User: What is the target?

Expert: It is a bacterial four-helix bundle protein, or possibly one domain of it.

User: Here are the starting sequences.

Target: MESKVYDKAYKFAIRIVKGYKYLCETKQEYVLSKQLLRSGTSIGANIAEANGAIYQADFRAKMSIAYKECLETKYWLSLLKDTNYTISLNENYTSNLNPPLSSPF

Nanobody binder: EVQLQASGGGLVQPGGSLRLSCAASGISVRLSIMSWYRQAPGKQREVVATIILGGSTDYQDSVEGRFTISRDMAKNTVYLQMNSLKPEDTAVYFCNAYDRGDDRKDYWGQGTQVTVSS

The two are predicted to dock like this:
């Protein structure tokens, strides 16, 4: 199940990068898009670190950070949608990722 | 320096209510991801409730509908209203701030004990 969560997070990160490029190239939005890129790609990065952890405490700490980055990513996607930057992008990215809150492992 | 001061814990009967407060200094509750965690004896620390920049909230399934996280920007304080308390809610509750600024760092408060028993 750990590799499945990572695969989802990595596919999501790819979509985030594509969304970042769209915002930069098509909408000339360079500020909020960088925030989205940072938080959205950090989800998978922290899960990858969690999967490499030797100790349970380290694994849980990295998964907790990934969860917080997922919540931040949802915030940026909502803000971009509400300011008319990413109408179709928002639905695609949020529907494909379930944040780990209580028992995502 | 960042400080998170949690208070409001205590002993309460099942079905009762408590309100926890987390007064923050050196960090903005408006610009941070604020969470409450709890740790029961012999168990691992777990997230209970989170509130993010836009005011959106997220709850552990076991507390949804009973607990409410909120914040007061003027007092730079986060609250956890705990209603319909159960013995399984007995734990030390910790306030957490995730700094979204340059540091991207977790900050932890001292815990406050909540005990639910008759």
């Amino acid at each position: 199940m750990e590799s499945k969560v990572y695969d989802k997070a990595y596919k999501f990160a790819i979509r985030i990068v594509k969304g970042y490029k769209y915002l930069c190239e098509t909408k000339q939005e360079y500020v909020l898009s960088k925030q989205l890129l940072r938080s959205g790609t950090s989800i998978g990065a922290n899960i990858a670190e969690a999967n490499g952890a030797i100790y349970q405490a380290d694994f849980r700490a990295k998964m907790s950070i990934a969860y917080k980055e997922c919540l931040e990513t949802k915030y940026w996607l909502s803000l971009l949608k509400d300011t008319n930057y990413t109408i179709s992008l928002n639905e695609n990215y949020t529907s494909n990722l379930n944040p780990p809150l209580s028992s995502p492992f | 320096e960042v400080q998170l001061q949690a208070s409001g814990g205590g002993l309460v009967q099942p079905g009762g209510s408590l309100r926890l407060s987390c007064a923050a200094s050196g960090i903005s509750v408006r610009l941070s991801i604020m969470s409450w965690y709890r740790q029961a004896p012999g168990k691992q620390r777990e997230v209970v409730a989170t509130i993010i920049l836009g005011g959106s909230t997220d709850y552990q399934d076991s507390v949804e509908g009973r607990f409410t996280i909120s914040r007061d920007m003027a007092k730079n304080t986060v609250y956890l209203q705990m209603n319909s308390l159960k013995p399984e809610d007995t734990a030390v509750y910790f306030c957490n701030a995730y700094d979204r600024g340059d540091d991207r760092k977790d900050y932890w408060g001292q815990g406050t004990q909540v005990t639910v028993s008759s």

Where is the site?

Expert: It is a helical surface of the target, where aromatic and oily residues (Tyr67, Leu71, Tyr75) lie beside charged ones (Lys68, Glu69, Glu72). Numbering runs sequentially along each chain, without an antibody scheme. All structures and binding effects here are computed, not measured.

Each round is compared with the reference, the best design so far. Substituted residues always belong to the binder, and the partners they touch to the target.

User: Ile52 in CDR2 packs against Leu71 and Tyr75, and Asp106 in CDR3 forms a salt bridge with Lys68. How does I52T+D106S alter the interaction?

Expert: It is predicted to diminish it, and no reliable pose emerges. Losing oily surface or losing the charge pair could each be responsible.

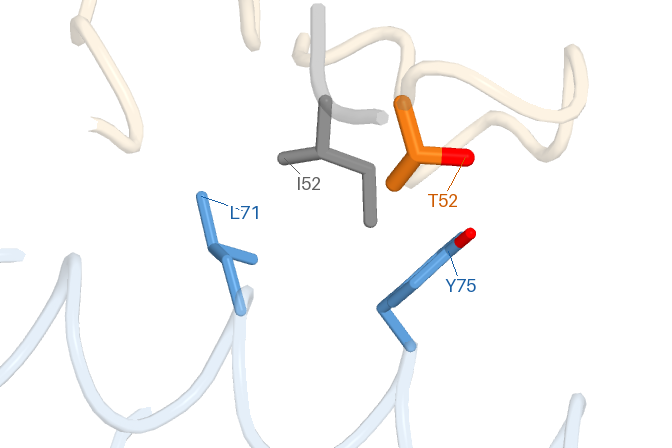
I52T beside target Leu71 and Tyr75, with the old side chain gray, the new one orange and target residues blue, as in all close-ups. Each close-up shows one of several predicted models, with close polar atoms joined by dashes; only those that persist from model to model count as bonds in the text.

User: Tyr98 in CDR3 rests on Lys68 and Glu69 and hydrogen-bonds to the latter. How does Y98R stack up against the reference?

Expert: Behind it in predicted binding, with an uncertain placement. Arginine could pair with Glu69, but it probably misses the ring's packing and brings positive charge near Lys68.

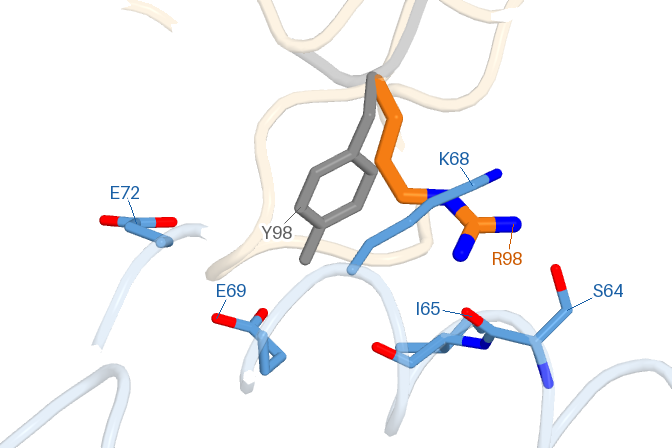
Y98R laid onto the reference pose, near target Lys68 and Glu69.

User: In CDR2, Leu53 lies against Tyr75 and Asp58 hydrogen-bonds to Tyr67. Characterise the effect of L53K+D58A.

Expert: Unfavourable: modelled binding suffers, and the pose is unresolved. Alanine cannot keep the hydrogen bond and lysine is less oily than leucine, so either may contribute.

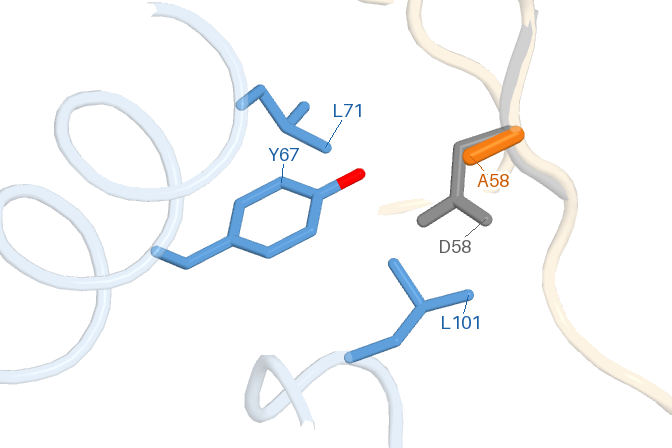
D58A laid onto the reference pose, near target Tyr67 and Leu71.

User: Ile52 touches Leu71 and Tyr75, while Arg100 in CDR3 hydrogen-bonds to Gln35 and both packs and pairs with Glu72. Does I52Y+R100T hold the target more firmly?

Expert: No, less firmly by prediction, with no dependable pose. Tyrosine may crowd its neighbours, and threonine cannot form the salt bridge, but their effects are inseparable here.

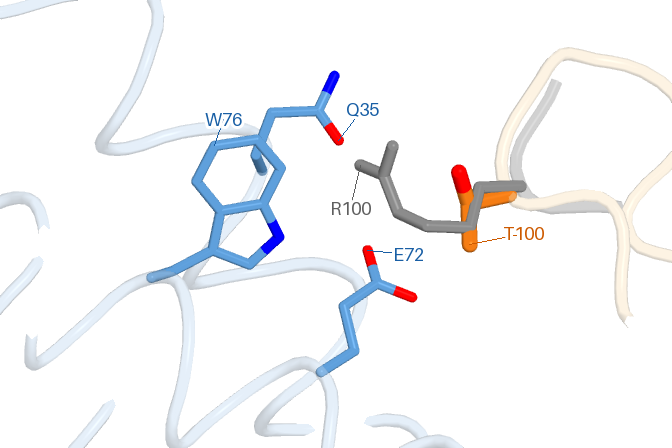
R100T laid onto the reference pose, near target Gln35, Glu72 and Trp76.

User: Does D58I, at the aspartate bonded to Tyr67, weaken binding?

Expert: Yes, it is predicted to, and the binder's position is unclear. Like alanine, isoleucine has no polar group for the tyrosine hydroxyl, which suggests that this bond matters.

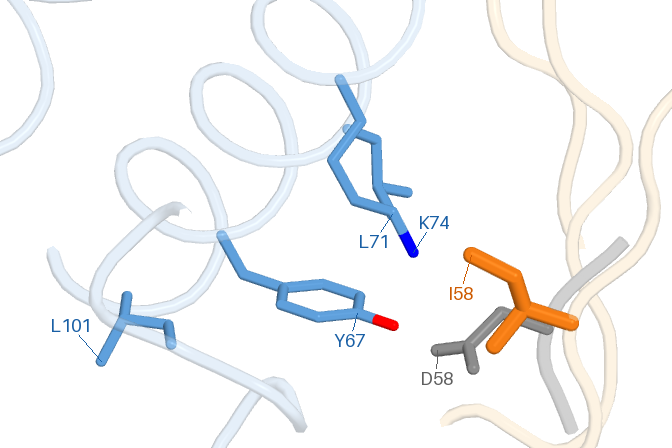
D58I near target Tyr67, Leu71 and Lys74.

User: Gly54 in CDR2 only grazes Tyr75. Is G54V likely to make the binder stickier?

Expert: No, it is expected to be less sticky, and no convincing pose appears. Valine branches close to the backbone and may suit this loop poorly.

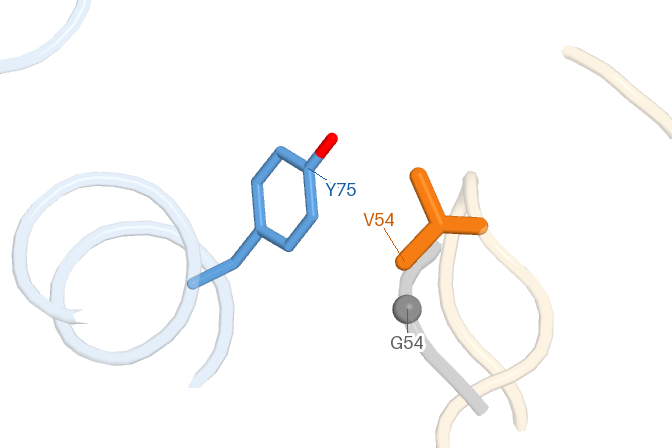
G54V beside target Tyr75.

User: Thr50 in CDR2 hydrogen-bonds to Tyr67 and touches Leu71, and Leu53 touches Tyr75. What does T50S+L53W do to the interaction?

Expert: It enhances the predicted interaction, so this becomes the reference. Ser50 keeps the hydrogen bond and packs against Tyr67 instead of Leu71, while Trp53 spans Glu72 and Tyr75. The broad indole plausibly covers more of the helix, though the substitutions share the credit.

Elsewhere, binder Ile33, Tyr37 and Val47 gain packing with target Leu71, Lys68 and Pro104, respectively. Binder Gln44 loses its hydrogen bond to target Arg60, and Arg100 its packing on Glu72.

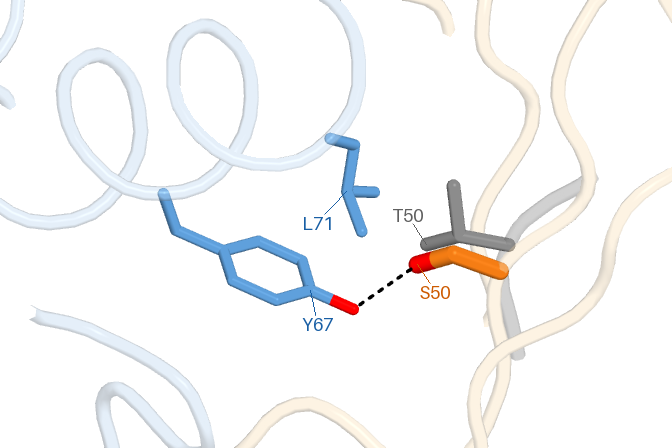
T50S beside target Tyr67 and Leu71.

User: Ile33 in CDR1 sits against Lys68 and Leu71. How does I33R compare with the reference?

Expert: Far behind in predicted binding, without a trustworthy pose. A long, positive side chain probably fits badly between an oily leucine and another positive charge.

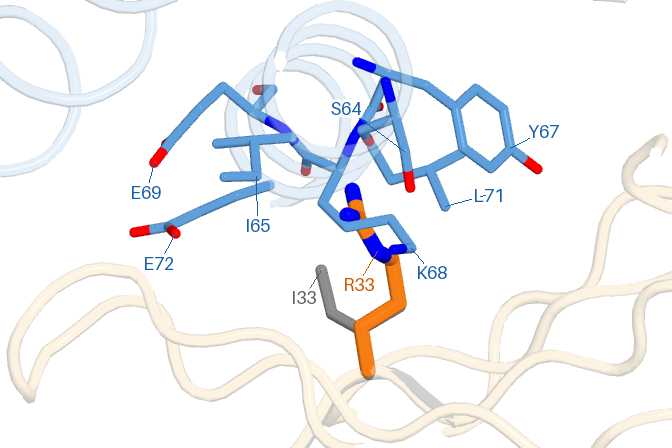
I33R laid onto the reference pose, near target Lys68, Leu71 and Glu72.

User: What is the effect of G54E, at the glycine that skims Tyr75?

Expert: Favourable: computed binding improves, and the substitution is carried forward. Glu54 packs against Tyr75, while binder Val47 leaves target Pro104. Unlike valine, glutamate is unbranched near the backbone, which may help it reach the ring.

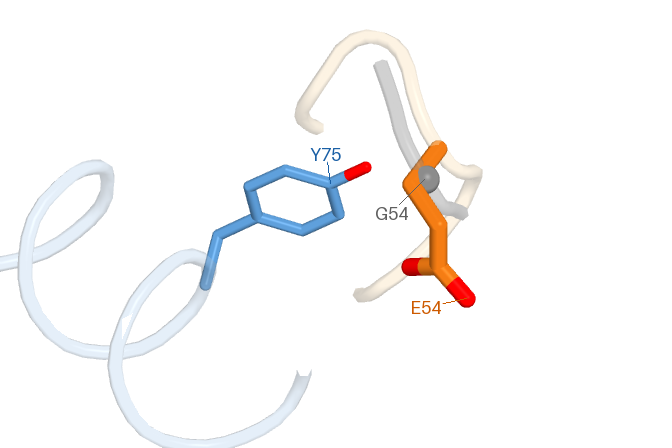
G54E beside target Tyr75.

User: With Glu54 now lying on Tyr75, I'm curious whether E54M binds more firmly.

Expert: No, much less firmly in the prediction. Methionine also packs against Tyr75, so the contacts don't explain the gap. Shape alone seems insufficient, and glutamate's charge or polarity may matter.

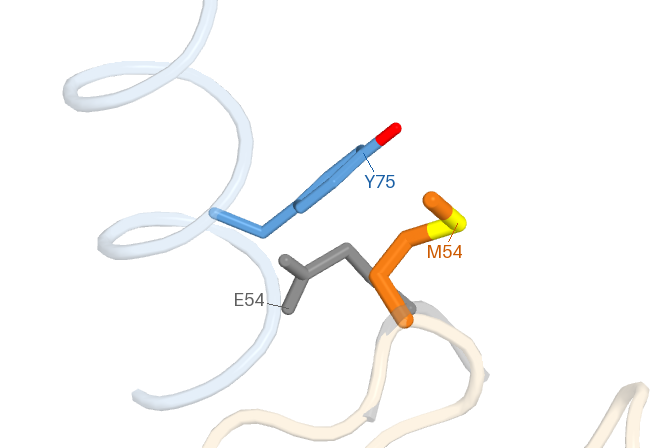
E54M beside target Tyr75.

User: Trp53 covers Glu72 and Tyr75. Does W53I weaken binding?

Expert: Yes, predicted binding falls sharply. Ile53 keeps no stable contact with the target, although binder Val47 and Arg100 regain packing with target Pro104 and Glu72. This single substitution supports the idea that the large ring's reach matters.

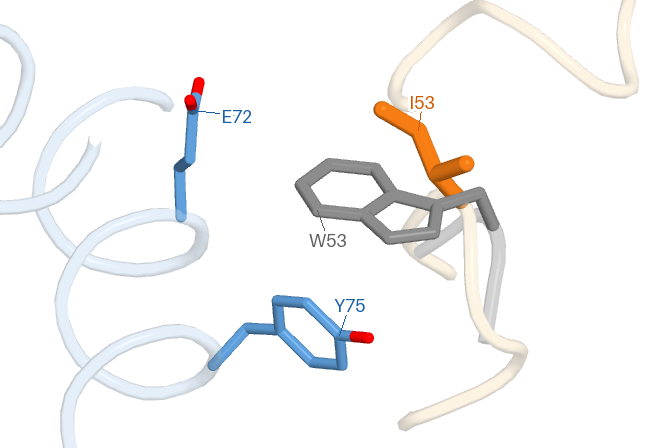
W53I near target Glu72 and Tyr75.

User: Asp106 now hydrogen-bonds to Ser64 as well as pairing with Lys68. Is D106Y likely to be stickier?

Expert: No, the prediction is far less sticky, with no settled pose. Tyrosine removes the negative charge, as serine did, and its bulk may add to the cost.

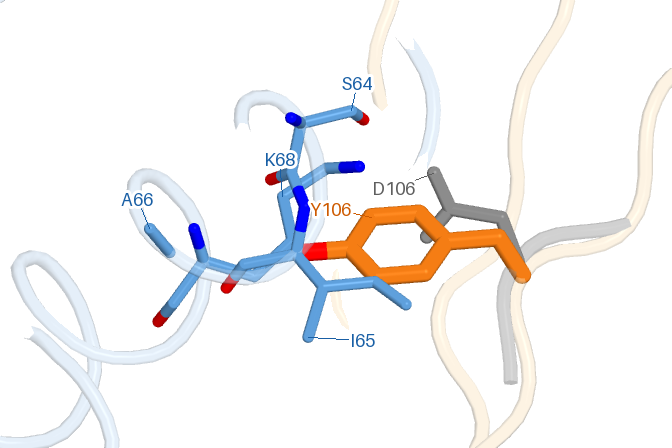
D106Y laid onto the reference pose, near target Ser64, Ile65 and Lys68.

User: Ser50 bonds to and packs against Tyr67, and Trp53 lies over Glu72 and Tyr75. How does S50T+W53L change the interaction?

Expert: The modelled interaction is greatly diminished and the pose is uncertain. This restores both starting residues, so Glu54 apparently cannot make up for them. Losing the indole is a likely factor, though Thr50 may contribute.

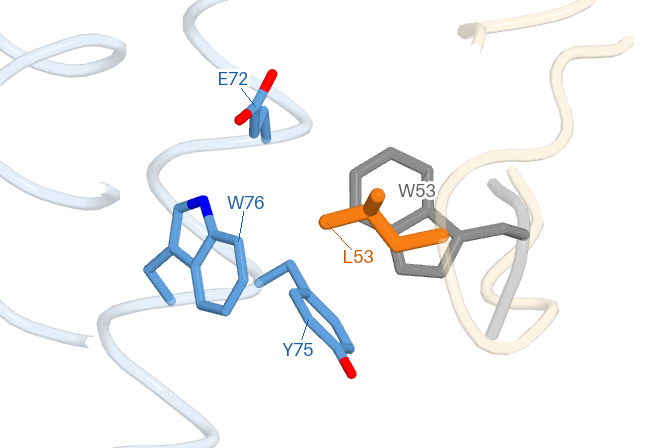
W53L near target Glu72, Tyr75 and Trp76.

User: Ser35 in CDR1 just brushes Lys68, and Arg100 pairs with Glu72. Where does S35W+R100Y stand against the reference?

Expert: Behind it in predicted binding, and the pose shifts. Trp35 packs against Tyr67, Lys68, Leu71 and Pro104, while Tyr100 lies on Glu72 and Tyr75 without the salt bridge.

Binder Gln44 and Arg104 gain hydrogen bonds to target Arg60 and Gln35. Binder Val47 moves from target Tyr67 to Pro104, Ser50 loses its bond to Tyr67, and Ile52 leaves Tyr75. The added bulk seems to displace contacts worth more than those it creates.

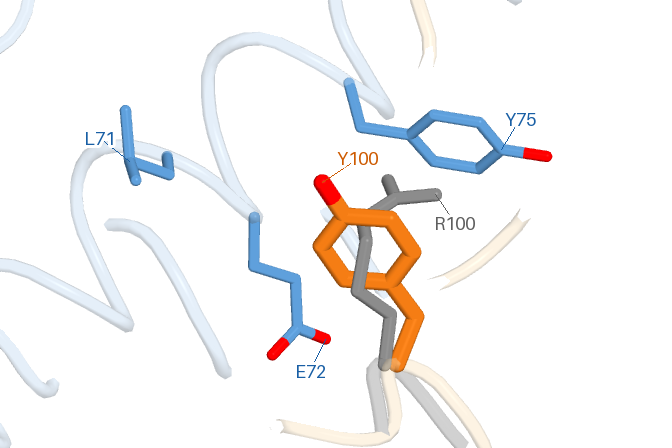
R100Y near target Leu71, Glu72 and Tyr75, with the old binder laid onto the new pose.

User: Ser50 hydrogen-bonds to Tyr67, and Asn96 in CDR3 to Lys68. How would you characterise S50N+N96I?

Expert: Strongly unfavourable for predicted binding, with no clear placement. Isoleucine cannot accept lysine's hydrogen bond, and asparagine may be too large at position 50, but neither is tested alone.

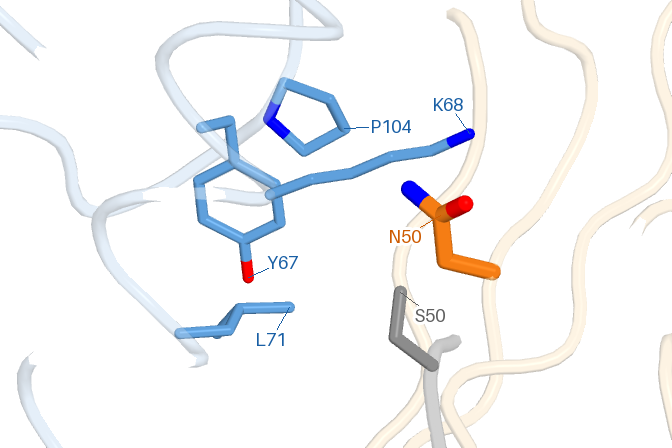
S50N near target Tyr67, Lys68 and Leu71.

User: Trp53 rests on Glu72 and Tyr75, and Arg100 bridges to Glu72. Does W53L+R100F give a firmer hold?

Expert: No, the expected hold is much weaker and the pose doubtful. The indole and the salt bridge disappear together, probably leaving this end of the site poorly anchored.

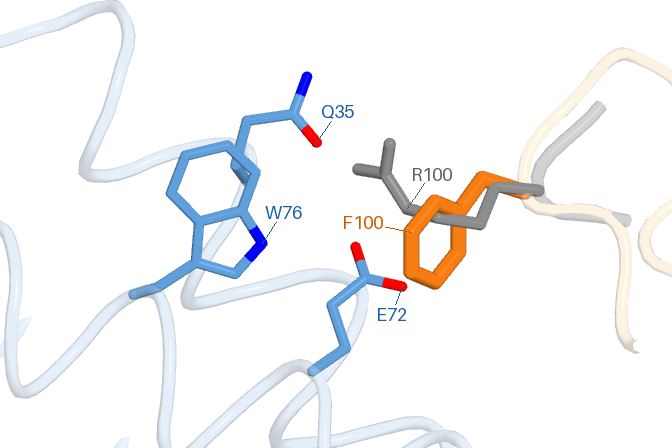
R100F laid onto the reference pose, near target Gln35, Glu72 and Trp76.

User: Asp106 engages Ser64 and Lys68. Does D106E weaken binding?

Expert: No, it is predicted to strengthen it, making this the reference. Glu106 keeps both the hydrogen bond and the salt bridge and adds packing against Ile65. The extra methylene seems to supply reach while preserving the charge that serine and tyrosine lack.

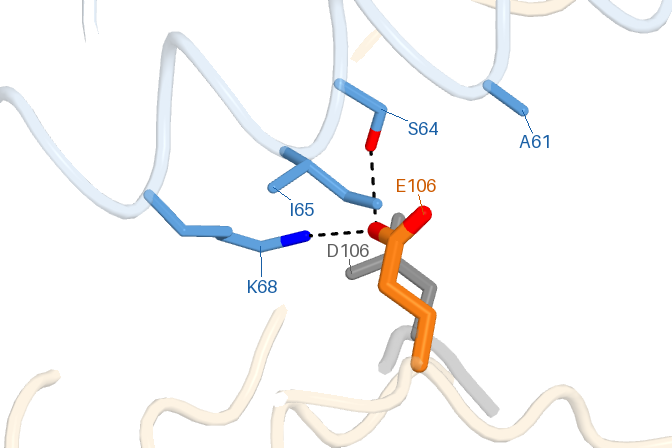
D106E near target Ser64, Ile65 and Lys68.

User: Tyr98 now packs against Ile65, Lys68 and Glu69, still hydrogen-bonding to Glu69. Is Y98I likely to be stickier?

Expert: No, far less sticky by prediction, and the binder cannot be placed reliably. Isoleucine lacks both ring and hydroxyl. Since arginine also falls short, the site seems to prefer a flat surface with a polar tip.

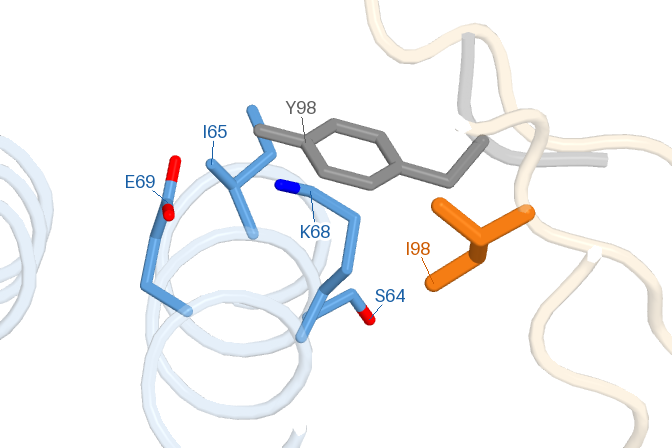
Y98I near target Ile65, Lys68 and Glu69.

User: Which design is best overall?

Expert: The one carrying T50S+L53W+G54E+D106E. Its predicted binding is far better than the starting design's, though confidence in the modelled interface is only moderate.

Its sequence is: EVQLQASGGGLVQPGGSLRLSCAASGISVRLSIMSWYRQAPGKQREVVASIIWEGSTDYQDSVEGRFTISRDMAKNTVYLQMNSLKPEDTAVYFCNAYDRGDDRKEYWGQGTQVTVSS

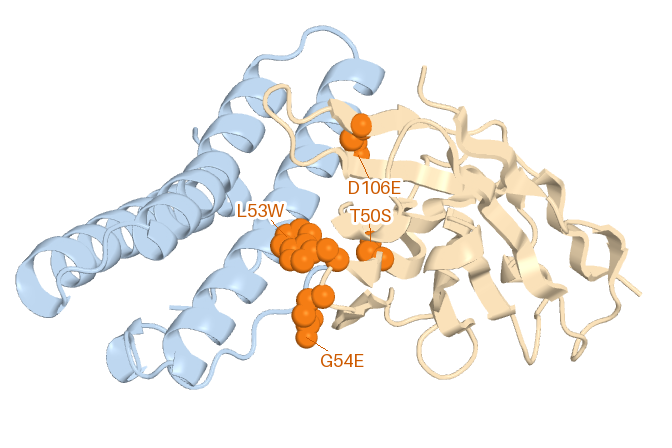
The final complex, with the target pale blue, the binder pale orange and side chains that differ from the start as orange spheres.

User: What does this target want from a binder?

Expert: The predictions favour broad coverage of target Leu71, Glu72 and Tyr75, using oily Ile33 and Ile52, a large aromatic at binder position 53, and glutamate at 54. Target Tyr67 is served by hydrogen bonds from binder Asp58 and a small Ser50, although the serine's own benefit is never isolated.

Around target Lys68, they favour an acid at binder position 106, preferably glutamate, and Tyr98 reaching across to Glu69. Binder Tyr37 and Asn96 also hydrogen-bond to that lysine, while Arg100 and Arg104 pair with the target's glutamates, but none of these four is tested alone.

The predictions argue against arginine near target Lys68, smaller aliphatic residues at binder position 53, valine or methionine at 54, trading hydrogen bonds or salt bridges for oily groups, and added bulk that shifts the pose.